A Minibinder for Flagellar FliJ

A tyrosine on one of the helices of FliJ, a flagellar protein from Xanthomonadales, offers a binder both an aromatic ring to lean on and a hydroxyl for hydrogen bonding. Here a helical minibinder of 93 residues is edited against the site around it. Every structure and outcome below is a computed view of the interface, and none comes from the bench.

The target sequence, which may be one domain of the protein, is: MNTERTVNSLSRLVELRERDVDRLTSELASQQAVRVRYVNNLERMEHLLATAAASDMGCPVLSSNSAHYKASLIDLISHHRRDLACHDADIEVSRQALITAALKHRSLGHVLQNKRHALHQQQHTREQKQQDQLATQAWSRARLHAHGIHYPANGSTS

The starting binder is: SKAAEAEAKEAERNRKKLLDMLARRLRKLTDEEWDEFERLFLAARRRLNIAEMNRIIAEFIERMRAAGDDGDDDESDARAFKAFMELLREALA

In silico complex, binder last:
């Protein structure tokens, strides 16, 4: 089993998932800025409709023109409201995609962290075995020295 | 009459083309462009009768067709909006 190769591959995949989250976050922010423009435009068009209606008061000569211009403005408002509704549906799709990407990124991050912990434990076990072997060799030399062969004692006080 | 009915149908078709362009373009106007659009809309409503407005819209449609600017991409809409505003300003001068 090649645990180090697995950790490297998972690290690259976690980075790709993070980039997906970042991209989707930026797209959602852009979509919400566009939504603000739709709302502001609707407010301006509604105000224009109200201003035109107020201008009609007391002027019957303008009533035929007023109906035509009013119908055109109502058509624009209706078109804009429909586009806003479609845009809100797109925002919801983007929000769900971001949630899914964020969950995948978090889940994979936990897997990577577990694999890194296992690698560190594996390395620590190898280092402990190596130090035990060195201590055993020093102890053997100490016993030979104590019997006149100059093998130092494998002593420690703790 | 048949001639008056055909003329009214063409004027309605031209009006719908203009409104489709405006619906796409108005999302991208600056506040200054919106102020100008509102000013010209109110002035046109006050000073131009239906026949005069239909003639202006028909001229706008023909200019866009002749210039090859009758696409629906952002740059075509920006040029079309500017051209329509100019026609309104000329008519109201």
């Amino acid at each position: 089993m090649n645990t180090e190769r697995t950790v490297n591959s998972l690290s690259r995949l976690v980075e790709l998932r993070e980039r997906d989250v970042d991209r989707l976050t930026s797209e959602l922010a852009s979509q919400q800025a566009v939504r603000v423009r739709y709302v502001n435009n609707l407010e301006r068009m509604e105000h224009l409709l109200a201003t035109a209606a107020a201008s009609d008061m007391g002027c019957p000569v303008l009533s035929s023109n007023s109906a035509h211009y009013k119908a055109s403005l109502i058509d624009l408002i209706s078109h804009h409201r429909r586009d806003l509704a479609c845009h809100d549906a797109d925002i919801e799709v983007s929000r769900q995609a971001l949630i899914t990407a964020a969950l995948k990124h978090r889940s994979l991050g936990h897997v990577l962290q577990n694999k890194r912990h296992a690698l560190h434990q594996q390395q620590h076990t190898r280092e402990q075995k190596q130090q035990d072997q060195l201590a055993t060799q020093a102890w053997s030399r100490a016993r030979l020295h104590a019997h006149g062969i100059h093998y130092p004692a494998n002593g420690s006080t703790s | 009459s048949k001639a008056a009915e055909a003329e009214a149908k063409e004027a309605e078709r031209n009006r719908k083309k203009l409104l489709d362009m405006l619906a796409r373009r108005l999302r991208k106007l600056t506040d200054e462009e919106w102020d100008e659009f509102e000013r010209l809309f109110l002035a046109a409503r006050r000073r131009l009768n239906i026949a005069e407005m239909n003639r202006i819209i028909a001229e706008f449609i023909e200019r866009m067709r002749a210039a090859g600017d009758d696409g629906d991409d952002d740059e075509s809409d920006a040029r079309a909006f500017k051209a329509f505003m100019e026609l309104l300003r000329e008519a109201l001068a």

That tyrosine is the target's Tyr69, and the binder's second helix, the following loop and the third helix gather around it. The second helix also faces the target's Arg44, while the first lies along target residues Ser72 to His79. Each mutant is built on the template, meaning the best design so far, and compared with it.

Mutant 1. Leu48 to Thr, in the binder's loop between helices 2 and 3, seemingly has lower predicted affinity than the template. The leucine's backbone hydrogen-bonds to the target's Asn65 and Tyr69. Threonine keeps the first bond and reaches Tyr69 through its side chain instead, while binder Leu42 loses touch with target Ala52. A small polar residue may support this loop less well.

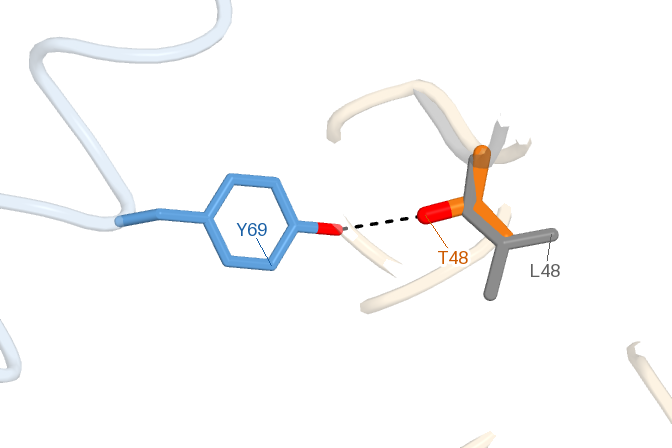
Leu48 to Thr beside the target's Tyr69, with the old side chain gray, the new one orange and the target blue. Dashes in these pictures mark polar contacts in a single prediction; a bond that most other predictions lack is treated as absent in the text.

Mutant 2. With Arg15 to Gln and Phe41 to Val, predicted affinity falls far below the template's. No reliable binding arrangement emerges. In the template, Arg15 of helix 1 hydrogen-bonds to the target's Ser72 and pairs with its Asp75, and Phe41 of helix 2 rests against target Leu48, Tyr69 and Leu73. Glutamine lacks the charge and valine the bulk, so either could be responsible.

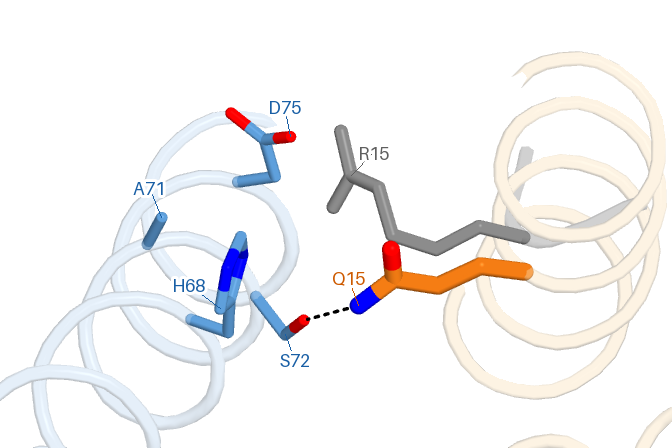
Arg15 to Gln, with the target's His68, Ala71, Ser72 and Asp75.

Mutant 3. Relative to the template, Asn49 to Ser with Met64 to Arg is predicted to bind about the same. Asn49, in the loop, only grazes the target's Asn65, and serine grazes both Asn65 and Tyr69. Position 64, in helix 3, makes no lasting target contact as either residue. The backbone bond from binder Leu48 to target Tyr69 disappears at no evident cost.

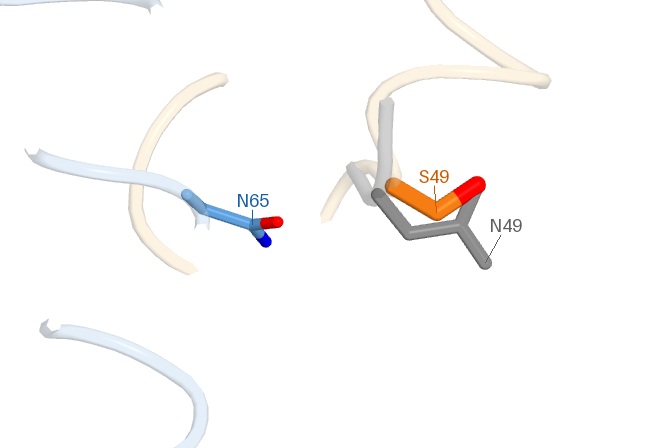
Asn49 to Ser near the target's Asn65.

Mutant 4. The predicted affinity of Trp34 to Asn, in helix 2, appears far lower than the template's. Tryptophan hydrogen-bonds to the target's Asn41 and spreads across Asn41, Arg44 and Met45. With asparagine, the binder finds no convincing placement. Its amide can form hydrogen bonds but cannot cover that surface, which suggests the broad ring is an anchor.

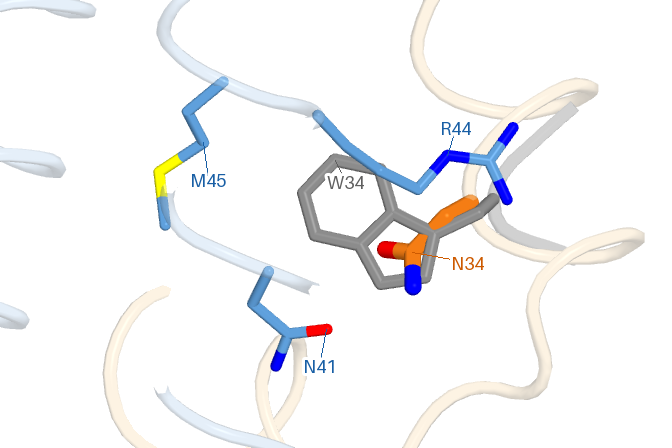
Trp34 to Asn, overlaid on the template's pose, with the target's Asn41, Arg44 and Met45.

Mutant 5. Ala23 to Asn with Asn49 to Thr gives a computed affinity that roughly matches the template's. Position 23, in helix 1, leans on the target's His79 before and after, and Thr49 merely brushes target Asn65 and Tyr69. Binder Lys16 gains a salt bridge to target Asp75, while binder Leu48 loses its backbone bond to Tyr69. Both edited positions seem to accept modest polar side chains.

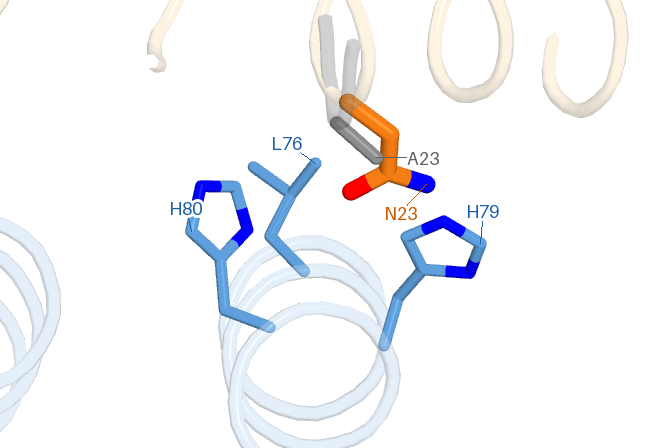
Ala23 to Asn, with the target's Leu76, His79 and His80.

Mutant 6. Compared with the template, Leu26 to Asn with Glu38 to Trp is expected to bind far worse. The complex has no dependable pose. Leu26, in helix 1, normally touches the target's Leu76 and bonds through its backbone to Asn41. Glu38, in helix 2, pairs with target Arg44 and lies against target Leu48. The mutant puts an amide beside a hydrophobic surface and a bulky ring in place of a charge, and these effects cannot be separated.

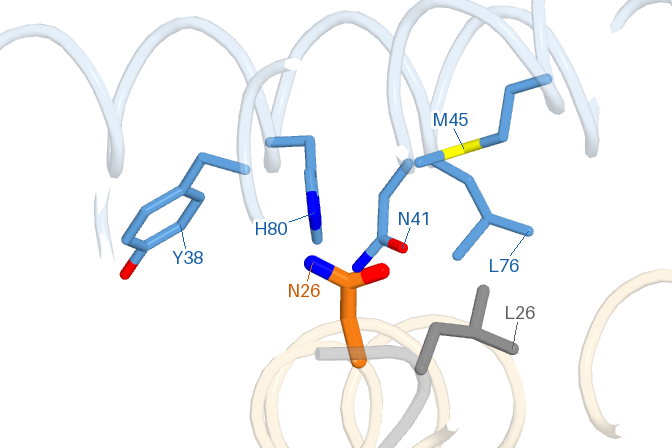
Leu26 to Asn, overlaid on the template's pose, with the target's Tyr38, Asn41, Met45, Leu76 and His80.

Mutant 7. Glu38 to Asp with Phe41 to Leu seemingly leaves predicted affinity far beneath the template's. Although both edits are conservative, no trustworthy pose remains. Aspartate keeps the charge but may fall short of the target's Arg44, and leucine may not fill the space among target Leu48, Tyr69 and Leu73. Reach or shape probably matters at one or both positions.

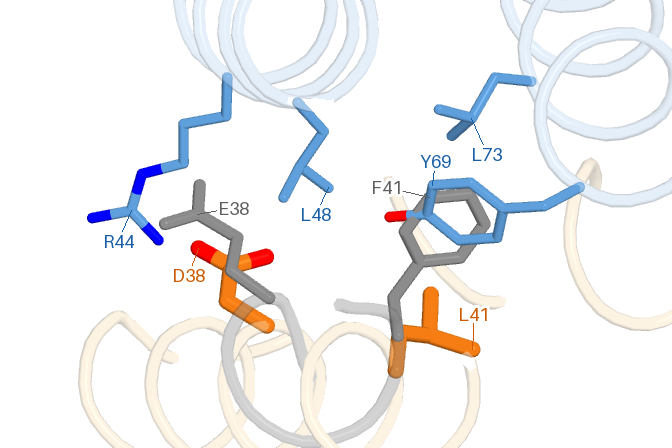
Phe41 to Leu and Glu38 to Asp, with the target's Arg44, Leu48, Tyr69 and Leu73.

Mutant 8. With Met53 to Glu, in helix 3, modelled affinity drops sharply from the template's. Methionine lies against the target's Tyr69, whereas the glutamate mutant cannot be placed with confidence. Burying a carboxylate beside that ring would mean stripping away its water, a likely reason for the loss.

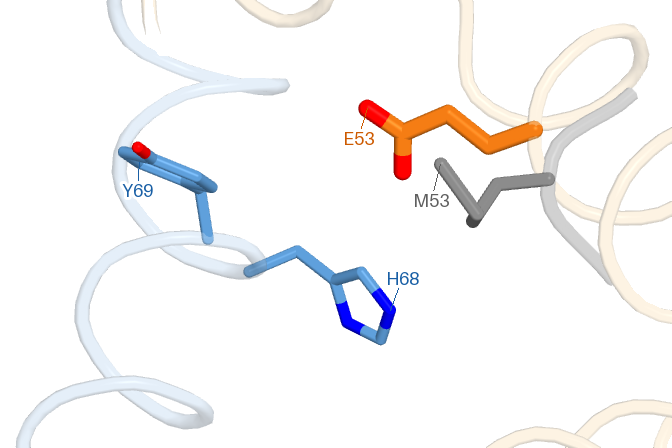
Met53 to Glu, with the target's His68 and Tyr69.

Mutant 9. Against the template, Ile50 to Asn with Met53 to Asn, both in helix 3, is predicted to bind worse. Position 50 still touches the target's His68 and now hydrogen-bonds to it, but loses its backbone bond to Asn65. Position 53 trades packing on Tyr69 for a hydrogen bond. Elsewhere, binder Leu26 picks up target Met45, while binder Leu22, Leu42 and Leu48 lose contacts. The new polar bonds apparently do not repay what is lost.

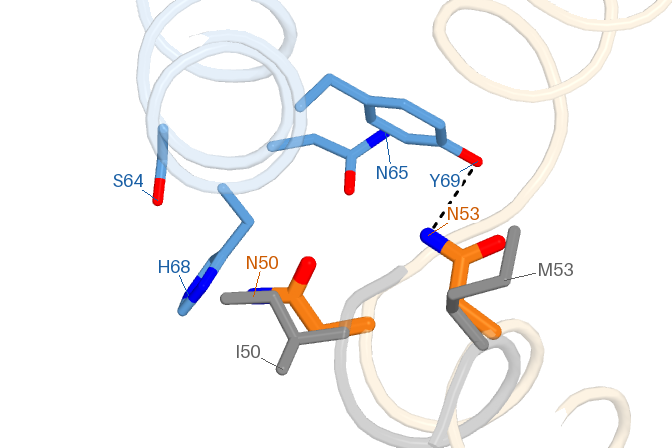
Ile50 to Asn and Met53 to Asn, with the target's Ser64, Asn65, His68 and Tyr69.

Mutant 10. Asn49 to Leu appears to have lower predicted affinity than the template. Leucine barely reaches the target's Val61 and Asn65, and binder Leu48 loses its backbone bond to Tyr69. That bond also goes in the tolerated serine and threonine mutants, so the contacts do not explain the drop. This loop position may simply prefer a small polar residue.

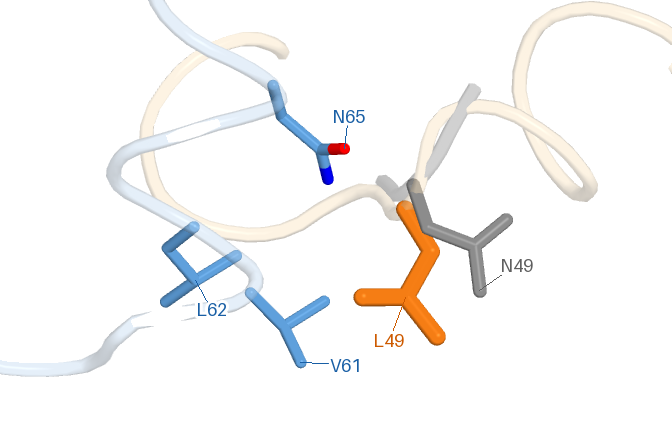
Asn49 to Leu, with the target's Val61, Leu62 and Asn65.

Mutant 11. For Leu29 to Gln, in the loop after helix 1, computed affinity decreases relative to the template. Leucine has no stable target contact, whereas glutamine makes a backbone bond to the target's Arg37. Binder Lys16 and Asp20 also gain polar links to target Asp75 and His79, respectively. However, binder Leu22 leaves target Leu76, and binder Leu42 leaves Thr51 and Ala52. Leu29 may help hold the binder's helices in position for that packing.

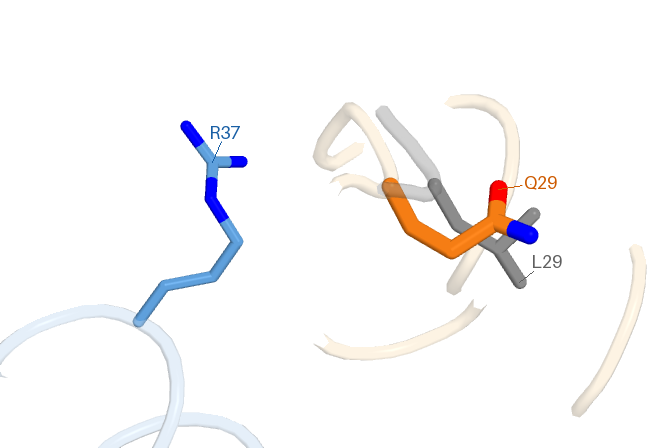
Leu29 to Gln beside the target's Arg37.

Mutant 12. Relative to the template, Arg15 to Asn is expected to bind far worse. The hydrogen bond to the target's Ser72 and the salt bridge to Asp75 give way to a faint touch on Ser72, and binder Leu42 slips off target Ala52. This lone edit points to the value of arginine's length and charge, which the glutamine of mutant 2 cannot fully supply either.

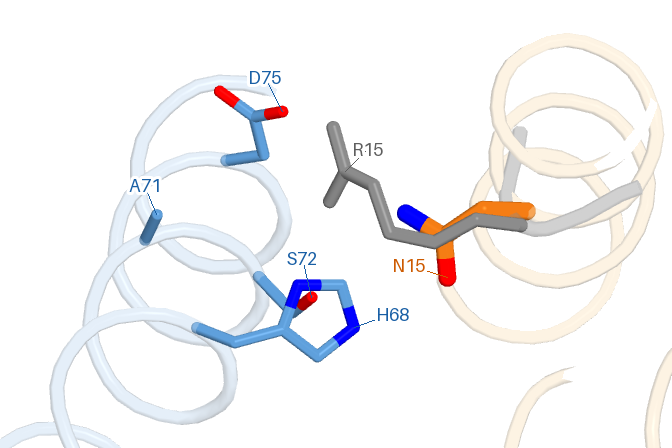
Arg15 to Asn, with the target's His68, Ala71, Ser72 and Asp75.

Mutant 13. Arg27 to Met, in helix 1, seemingly has higher predicted affinity than the template. Arginine hydrogen-bonds to the target's Tyr38 and lies against it. Methionine gives up that bond but nestles among target Arg37, Tyr38 and His80, adding a backbone bond to Arg37. A flexible, neutral chain plausibly fits these surfaces better and avoids placing a positive charge near Arg37. This mutant becomes the template.

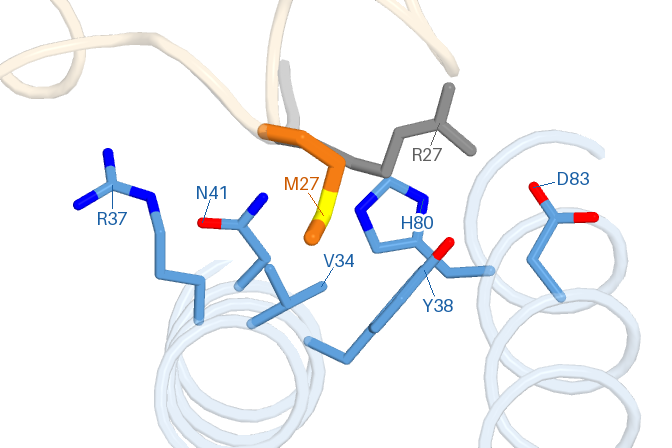
Arg27 to Met, with the target's Val34, Arg37, Tyr38, Asn41, His80 and Asp83.

Mutant 14. With Leu26 to Ala and Leu48 to Ile, predicted affinity rises above the template's. In this template, Leu26 holds the target only by its backbone bond to Asn41, which alanine keeps. Ile48 retains the backbone bond to target Tyr69 and restores the one to Asn65, while binder Leu19 loses contact with target Leu76. Isoleucine branches like the threonine of mutant 1 but is larger and nonpolar, so it may seat the loop better, though neither edit can be credited alone. Both carry forward into the template.

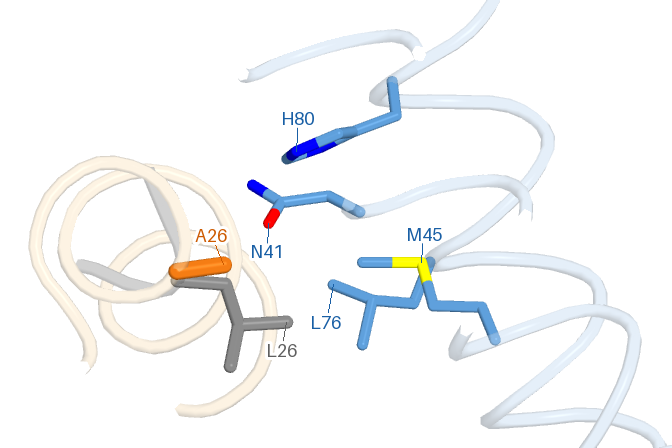
Leu26 to Ala, with the target's Asn41, Met45, Leu76 and His80.

Mutant 15. Compared with the template, Asp31 to Glu, in helix 2, is predicted to bind about equally well. Either acid forms a salt bridge with the target's Arg44, so charge seems to matter more than length here. Binder Ile50 regains a backbone bond to target Asn65 without clear benefit, and the template keeps Asp31.

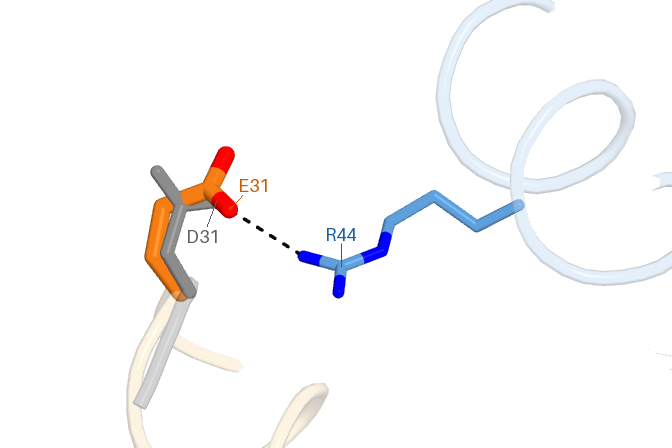
Asp31 to Glu beside the target's Arg44.

The best design overall is mutant 14, which carries Leu26 to Ala, Arg27 to Met and Leu48 to Ile. Its interface is modelled with confidence, and it is predicted to bind better than the starting binder.

Its sequence is: SKAAEAEAKEAERNRKKLLDMLARRAMKLTDEEWDEFERLFLAARRRINIAEMNRIIAEFIERMRAAGDDGDDDESDARAFKAFMELLREALA

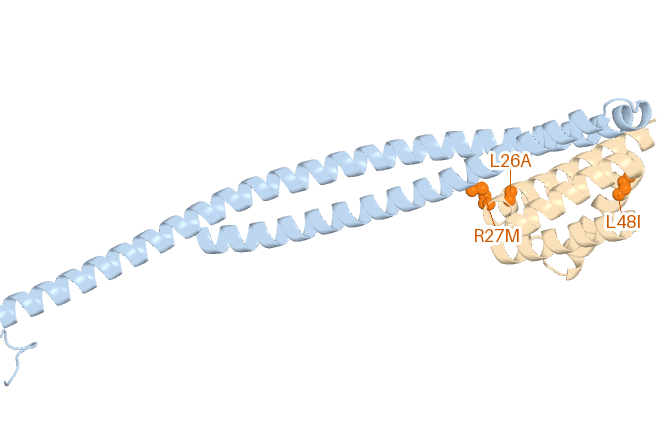
The final complex, with the target pale blue, the binder pale orange and the side chains that differ from the start as orange spheres.

For this target, the predictions favor a large aromatic at binder position 34 over the target's Asn41, Arg44 and Met45, and a long cation at 15 reaching Ser72 and Asp75. They favor methionine at 27 against target Arg37, Tyr38 and His80. Around target Tyr69, they favor methionine at binder position 53 and a nonpolar residue at 48, whose backbone bonds to Asn65 and Tyr69. Phe41, Glu38 and Ile50 of the binder look worth keeping, although each is edited only alongside another residue. The best design also surrounds target Arg44 with acids at 31, 35 and 38, and pairs binder Arg45 with target Asp56.

There is room for alanine at binder position 26, asparagine at 23, either acid at 31 and small polar residues at 49. The predictions disfavor short polar replacements at 15 or 34, an acid at 53, leucine at 49, and trading nonpolar side chains for polar ones at 29 or 48, even when a new hydrogen bond appears.